The site on this Streptomyces ANTAR domain-containing protein is a helical surface where nonpolar side chains lie among charged and polar ones. A binder has to cover the greasy parts without burying polar groups that have no partner.

Target: MERDSQLALYESVAGQLKEAHTRVRELQVAEGVRMALTRKLLVITAAAKHDLPDAARRLDRLLTDLDEGRFPEED

Starting nanobody (VHH): QLQLVESGGGLVQAGGSMRLSCAASGSISSDYMGWHRQAPGKQRELVAAIFDEVTVYDDSVKGRFTISRDNTKNTVYLQMNSLKVEDTAVYYCARSSKDNLLLPDYWGQGTQVTVSS

Structure prediction before any mutation:
């Protein structure tokens, strides 16, 4: 039915998550900020199992925040 | 080639505790490692994952389950407390491909956890 469009979204989110992890790993920020960002990415990954469109929106928001220099708190 | 072997499953009463172990045949210190579970009639789902010192949990187990890693023993653990009947499932240890828990590339054989009321 909508199998092909769901697969395309899955592959897009999976690819974006891989690239996001690489970007965060290379980001020059305090270790605590890097860990918080990694946690956010892992949470998005886990959530994708239940609501892939929501995970995609959360990932887009995170990447936008990174582009604009908005980082999470360390604790 | 990495091999993952789960152990520690069994029968436990609701409210009880159990610890699962996943022994790896090689180093896992830099890997994305996770515990997944598959209940009868359901799809396999991620329960908990660890990368570096960062952990994540499915909402249904948060506060009750703890994932940990002992790099000297190449072993990942899942401490399960306050067990519920709905936690009954086969639990699988998985190693994910680089940077993405959605694409596990190594799986263990699974260990059965049965929670009785």
């Amino acid at each position: 039915m909508e199998r092909d469009s769901q697969l395309a979204l899955y592959e897009s989110v999976a690819g974006q998550l891989k690239e996001a992890h690489t970007r965060v790993r290379e980001l020059q920020v305090a270790e605590g900020v890097r860990m918080a960002l990694t946690r956010k990415l892992l949470v998005i990954t886990a959530a994708a199992k239940h609501d892939l469109p929501d995970a995609a929106r959360r990932l887009d928001r995170l990447l936008t925040d990174l582009d604009e220099g908005r980082f999470p708190e360390e604790d | 080639q990495l091999q993952l072997v789960e152990s520690g499953g069994g029968l436990v009463q609701a409210g009880g505790s159990m610890r699962l172990s996943c022994a790896a045949s090689g180093s896992i210190s830099s890997d994305y490692m996770g515990w997944h579970r598959q209940a009868p009639g359901k799809q396999r789902e991620l329960v908990a994952a660890i990368f570096d010192e960062v952990t994540v949990y499915d909402d249904s187990v948060k506060g009750r389950f703890t994932i940990s890693r002992d790099n000297t023993k190449n072993t990942v653990y899942l401490q399960m407390n306050s067990l519920k009947v709905e936690d009954t499932a086969v639990y699988y240890c998985a190693r994910s491909s680089k940077d993405n828990l959605l694409l596990p590339d190594y799986w263990g054989q699974g260990t059965q956890v049965t929670v009785s009321s």

The structures and binding effects here are computed, so treat them as plausible estimates rather than measurements. Numbering runs sequentially along each chain, not by an antibody scheme. Each variant mutates the best nanobody so far, called the parent, and is compared with it.

### Variant 1: D99L

Asp99 in CDR3 only grazes target Lys18. With leucine there, predicted affinity is lower. No reliable pose emerges, but removing a negative charge near a lysine may cost some attraction.

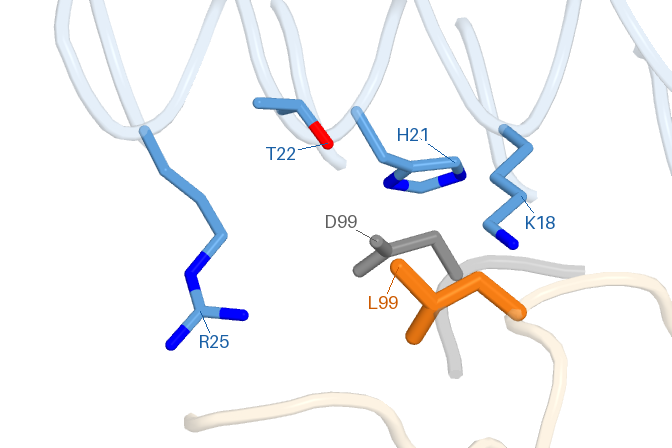
D99L near target Lys18 and His21, with the old side chain gray, the new one orange and target residues blue. Throughout, dashed lines are the polar contacts of just the one model drawn; the discussion ignores those that don't recur across predictions.

### Variant 2: L101F/L102R

In CDR3, Leu101 brushes target Thr45, while Leu102 lies against target Tyr10, Val13, Ala14, Leu17, Thr45 and Ala48. The pair is predicted to diminish binding. Placement becomes uncertain; arginine probably suits this largely nonpolar patch poorly, though phenylalanine may contribute.

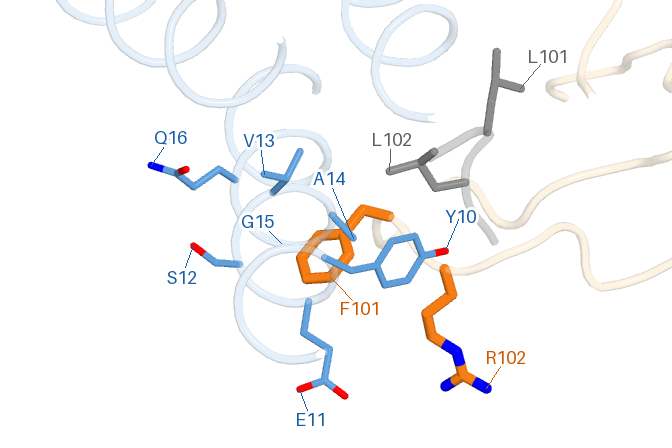
L101F/L102R overlaid on the parent's pose, near target Tyr10, Val13 and Ala14.

### Variant 3: L101E

Binder Leu101, in marginal contact with target Thr45, becomes glutamate. Predicted affinity drops. There is no trustworthy pose, but pulling a carboxylate out of water could be costly here.

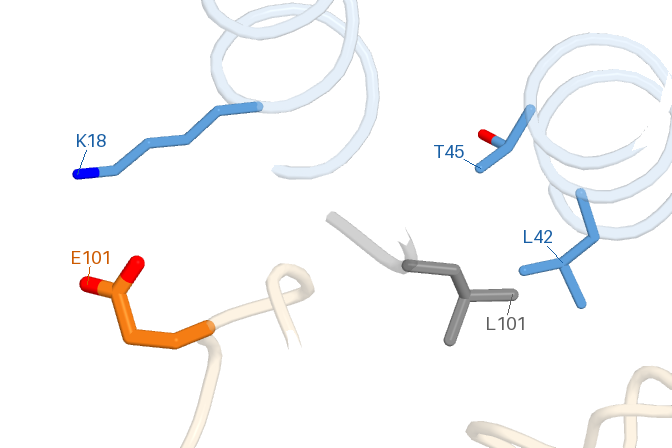
L101E overlaid on the parent's pose, near target Lys18, Leu42 and Thr45.

### Variant 4: L102R

This time binder Leu102, on the patch around target Ala14 and Leu17, changes alone. Predicted affinity is lower, and the binding mode is unresolved. Arginine is therefore enough to cause a decline, presumably by bringing a long, charged side chain onto nonpolar surface.

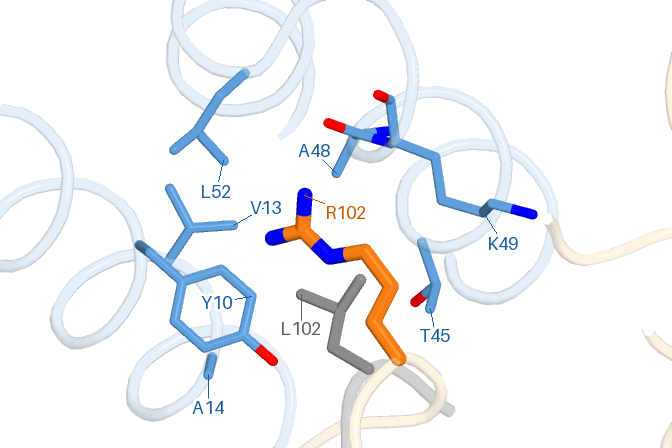
L102R overlaid on the parent's pose, near target Tyr10, Ala14 and Lys49.

### Variant 5: V54W/L102F

Val54 in CDR2 rests against target Met35, Thr38, Arg39 and Leu42, and binder Leu102 covers the patch around target Ala14. Making both aromatic is predicted to diminish binding. No clear pose results, and either ring might be too bulky.

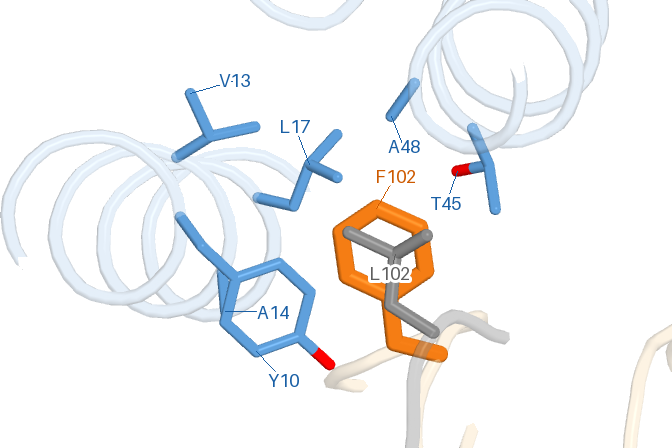
L102F with target Tyr10, Leu17 and Thr45.

### Variant 6: T55S/L101V

Thr55 in CDR2 has a backbone hydrogen bond with target Arg39, and binder Leu101 skims target Thr45. Predicted affinity is higher, making this the new parent. Ser55 keeps the bond, while Val101 settles against target Leu17 and Thr45. The shorter valine may fit more snugly, although neither mutation is tested alone.

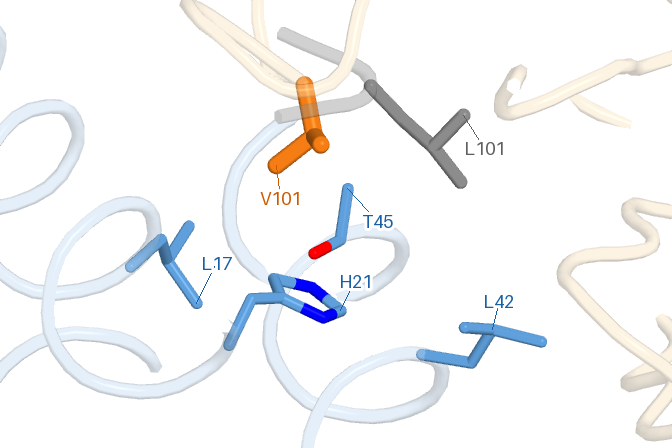
L101V with target Leu17, His21 and Thr45.

### Variant 7: V101D/L102Y

Binder Val101 contacts target Leu17 and Thr45; binder Leu102 covers its patch and now also has a backbone hydrogen bond with target Lys49. Predicted affinity falls steeply. The complex cannot be placed reliably, but added charge and bulk both plausibly disrupt nonpolar packing.

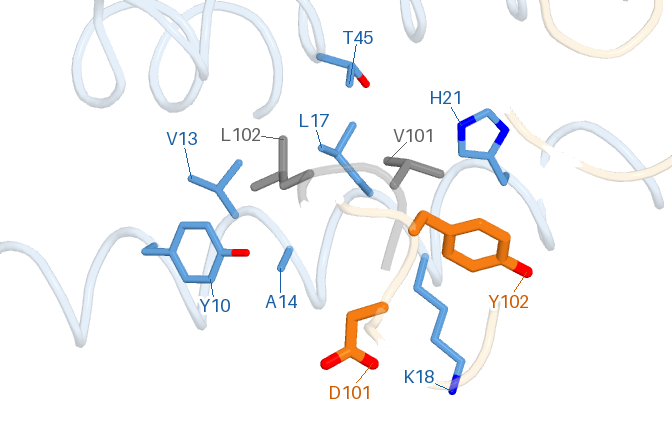
V101D/L102Y overlaid on the parent's pose, near target Tyr10, Leu17 and Thr45.

### Variant 8: F51L

Phe51 in CDR2 leans on target His21, Thr38 and Leu42. Leucine is predicted to boost binding greatly and is carried forward. It keeps Thr38 and Leu42 but leaves His21. In CDR3, Asn100 gains contact with target Ala14, while Val101 loses target Thr45 and Leu102 loses target Val13. A smaller side chain may let the loops seat better, though these contacts hardly explain so large a gain.

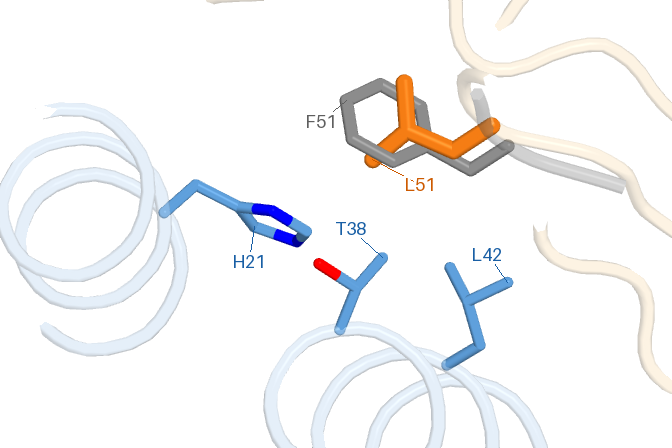
F51L with target His21, Thr38 and Leu42.

### Variant 9: E53W/V54Y

In CDR2, Glu53 just reaches target Met35, and Val54 nestles among target Met35, Thr38, Arg39 and Leu42. Predicted affinity is much lower, with no dependable pose. Crowding at position 54 would fit both this result and variant 5, but neither isolates it.

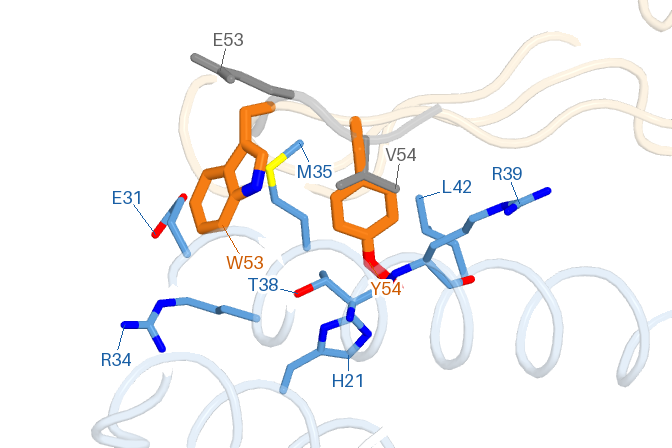
E53W/V54Y with target Met35, Thr38 and Arg39.

### Variant 10: S55G/L102V

Binder Ser55 bonds to target Arg39, while binder Leu102 meets target Tyr10, Ala14, Leu17, Thr45 and Lys49. Shortening both is predicted to diminish binding sharply. Gly55 retains the backbone bond, but Val102 reaches only target Tyr10, Ala14 and Ala48. Lost packing or glycine's flexibility may outweigh the gains elsewhere, including a salt bridge from binder Asp52 to target Arg25.

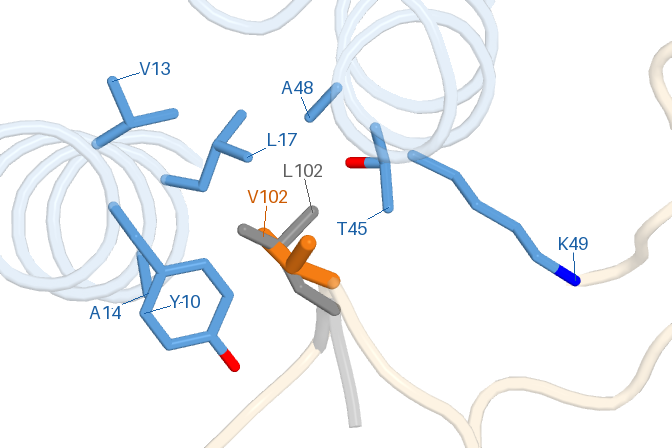
L102V with target Tyr10, Ala14, Leu17 and Ala48.

### Variant 11: L103N

Leu103 in CDR3 makes only glancing contact with target Tyr10. Asparagine gives far lower predicted affinity. Both Asn103 and binder Leu102 now hydrogen bond with Tyr10, but binder Asn100 loses its own bond to that tyrosine and its contact with target Ala14. The parent's salt bridge from Asp99 to target Lys18 also goes. The new bonds apparently displace a better network.

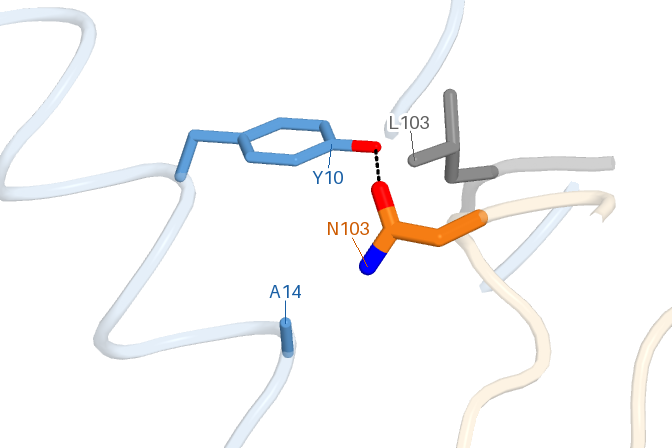
L103N with target Tyr10 and Ala14.

### Variant 12: N100F/L102D

Binder Asn100 bonds to target Tyr10 and touches target Ala14, both also contacted by binder Leu102. The pair is predicted to diminish binding severely. The pose is uncertain, but phenylalanine cannot replace an amide's hydrogen bonding, and aspartate probably resists burial.

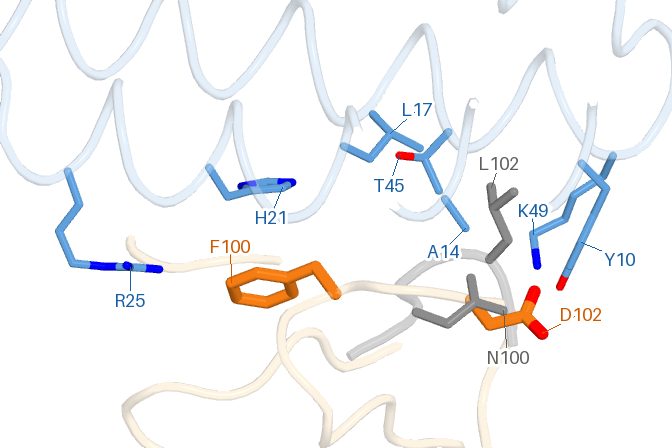
N100F/L102D overlaid on the parent's pose, near target Tyr10, Ala14 and Leu17.

### Variant 13: V101I/P104A

In CDR3, Val101 sits against target Leu17, and Pro104 grazes target Lys49. Predicted affinity is much lower. Ile101 contacts target His21 instead, and Ala104 has no consistent partner. Binder Leu51 loses target Thr38, and binder Asn100 loses target Ala14. Extra bulk or the loss of proline's rigidity may reshape the loop.

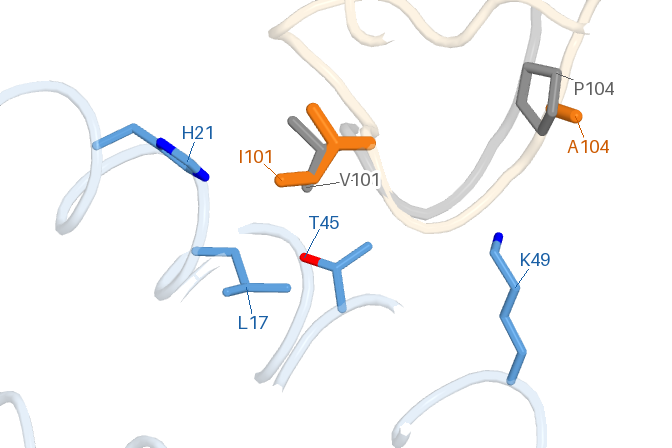
V101I/P104A with target Leu17, His21 and Lys49.

### Variant 14: Y32I

Tyr32 in CDR1 spans target Leu42 and Thr45. Isoleucine is predicted to diminish binding. It holds only Leu42, suggesting that the ring's reach matters. In CDR3, Leu102 regains target Val13, while Asn100 loses target Ala14.

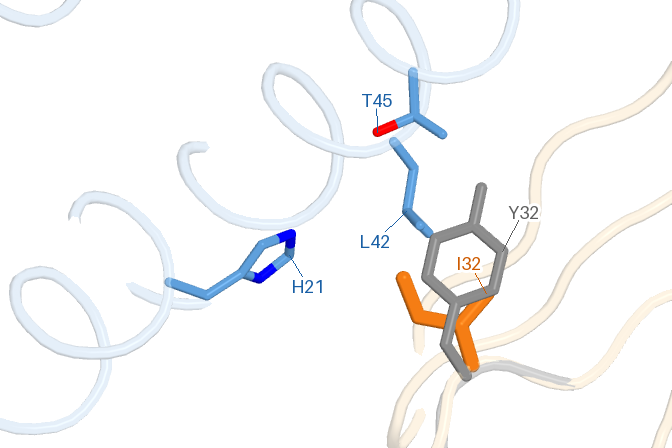
Y32I with target His21, Leu42 and Thr45.

### Variant 15: N100W

Tryptophan replaces binder Asn100, the partner of target Tyr10 and Ala14. Predicted affinity ends up far lower. With no reliable pose to inspect, I suspect the large indole cannot reproduce the small amide's fit and hydrogen bond.

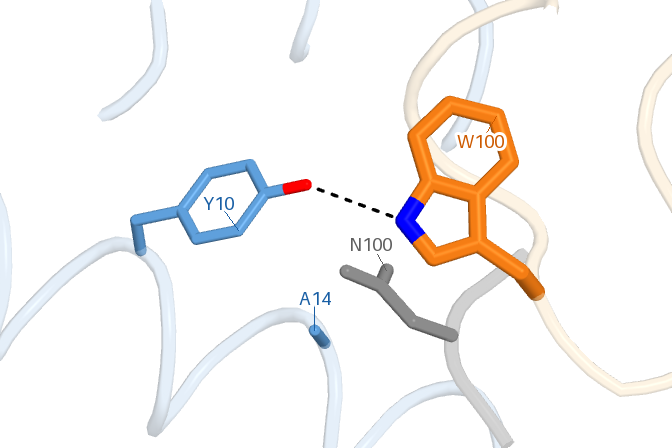
N100W with target Tyr10 and Ala14.

### Variant 16: L51M/V101N

Binder Leu51 contacts target Thr38 and Leu42, and binder Val101 contacts target Leu17. The mutations are predicted to diminish binding greatly. The nanobody shifts, putting Met51 against target His21 and Leu42, and Asn101 against target Ala14. New contacts appear elsewhere, but binder Asp99 loses its salt bridge and binder Asn100 its hydrogen bond and packing, which may explain the decline.

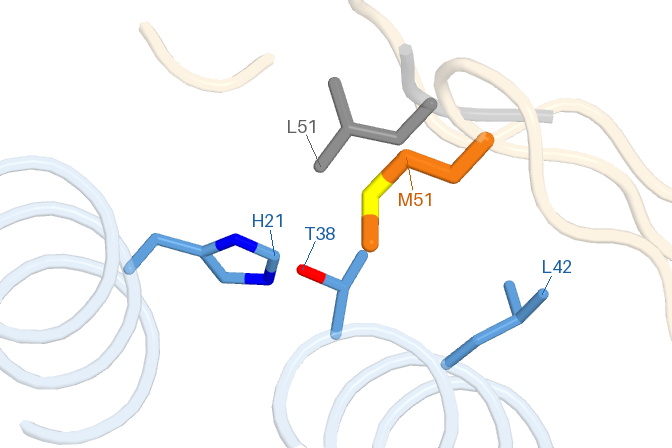
L51M with target His21, Thr38 and Leu42.

### Variant 17: V56I/N100W

Val56 in CDR2 touches target Leu42, while binder Asn100 engages target Tyr10 and Ala14. Predicted affinity is far lower. Ile56 adds target Val43, but Trp100 merely brushes Ala14 and lacks the hydrogen bond. N100W alone could account for this, leaving the effect of V56I unclear.

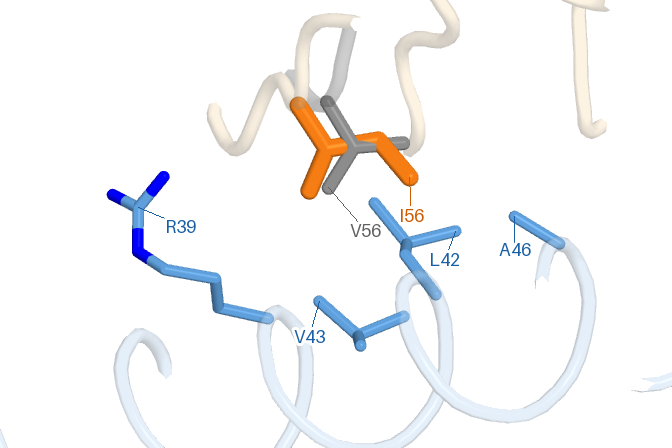
V56I with target Leu42 and Val43.

### Variant 18: K98P

Lys98 in CDR3 scarcely contacts target Lys18. With proline, predicted affinity is essentially unchanged, and the parent is retained. Pro98 is just as peripheral, so this side chain probably contributes little.

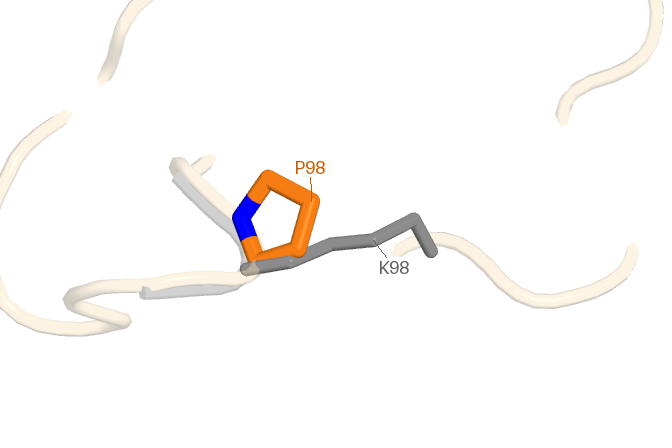
K98P, with no target residue close enough to draw.

### What the predictions favor

The best design is variant 8, carrying F51L/T55S/L101V, with a confidently modelled interface and far higher predicted affinity than the start.

Final sequence: QLQLVESGGGLVQAGGSMRLSCAASGSISSDYMGWHRQAPGKQRELVAAILDEVSVYDDSVKGRFTISRDNTKNTVYLQMNSLKVEDTAVYYCARSSKDNVLLPDYWGQGTQVTVSS

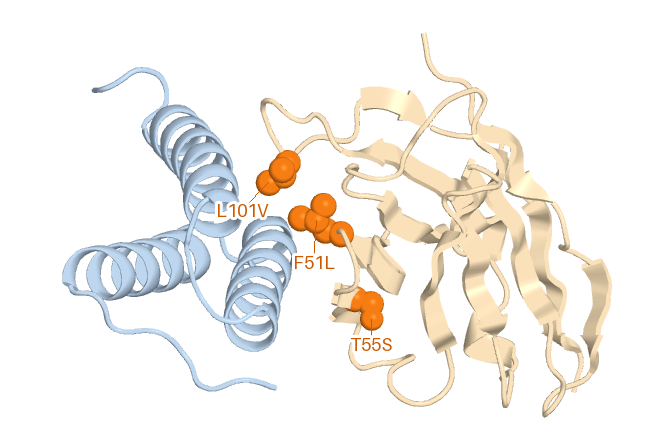
The final complex, with the target pale blue, the binder pale orange and the F51L/T55S/L101V side chains as orange spheres.

The predictions favor modestly sized aliphatic side chains on two target patches. Around target Leu42, that means binder Leu51, Val54 and Val56, supported by the ring of binder Tyr32 and by framework Leu46 against target Ala46. Leucine over phenylalanine at 51 is the clearest single gain. Around target Ala14 and Leu17, it means binder Val101 and Leu102.

The favored polar contacts pair binder Asp99 with target Lys18 and binder Asn100 with target Tyr10, alongside backbone hydrogen bonds linking binder Ser55 to target Arg39 and binder Leu102 to target Lys49.

In the binder, the predictions argue against charge at 101 or 102, large rings at 100 and asparagine at 103. Aromatics at 54 or 102 also look unfavorable, although that evidence comes only from paired mutations.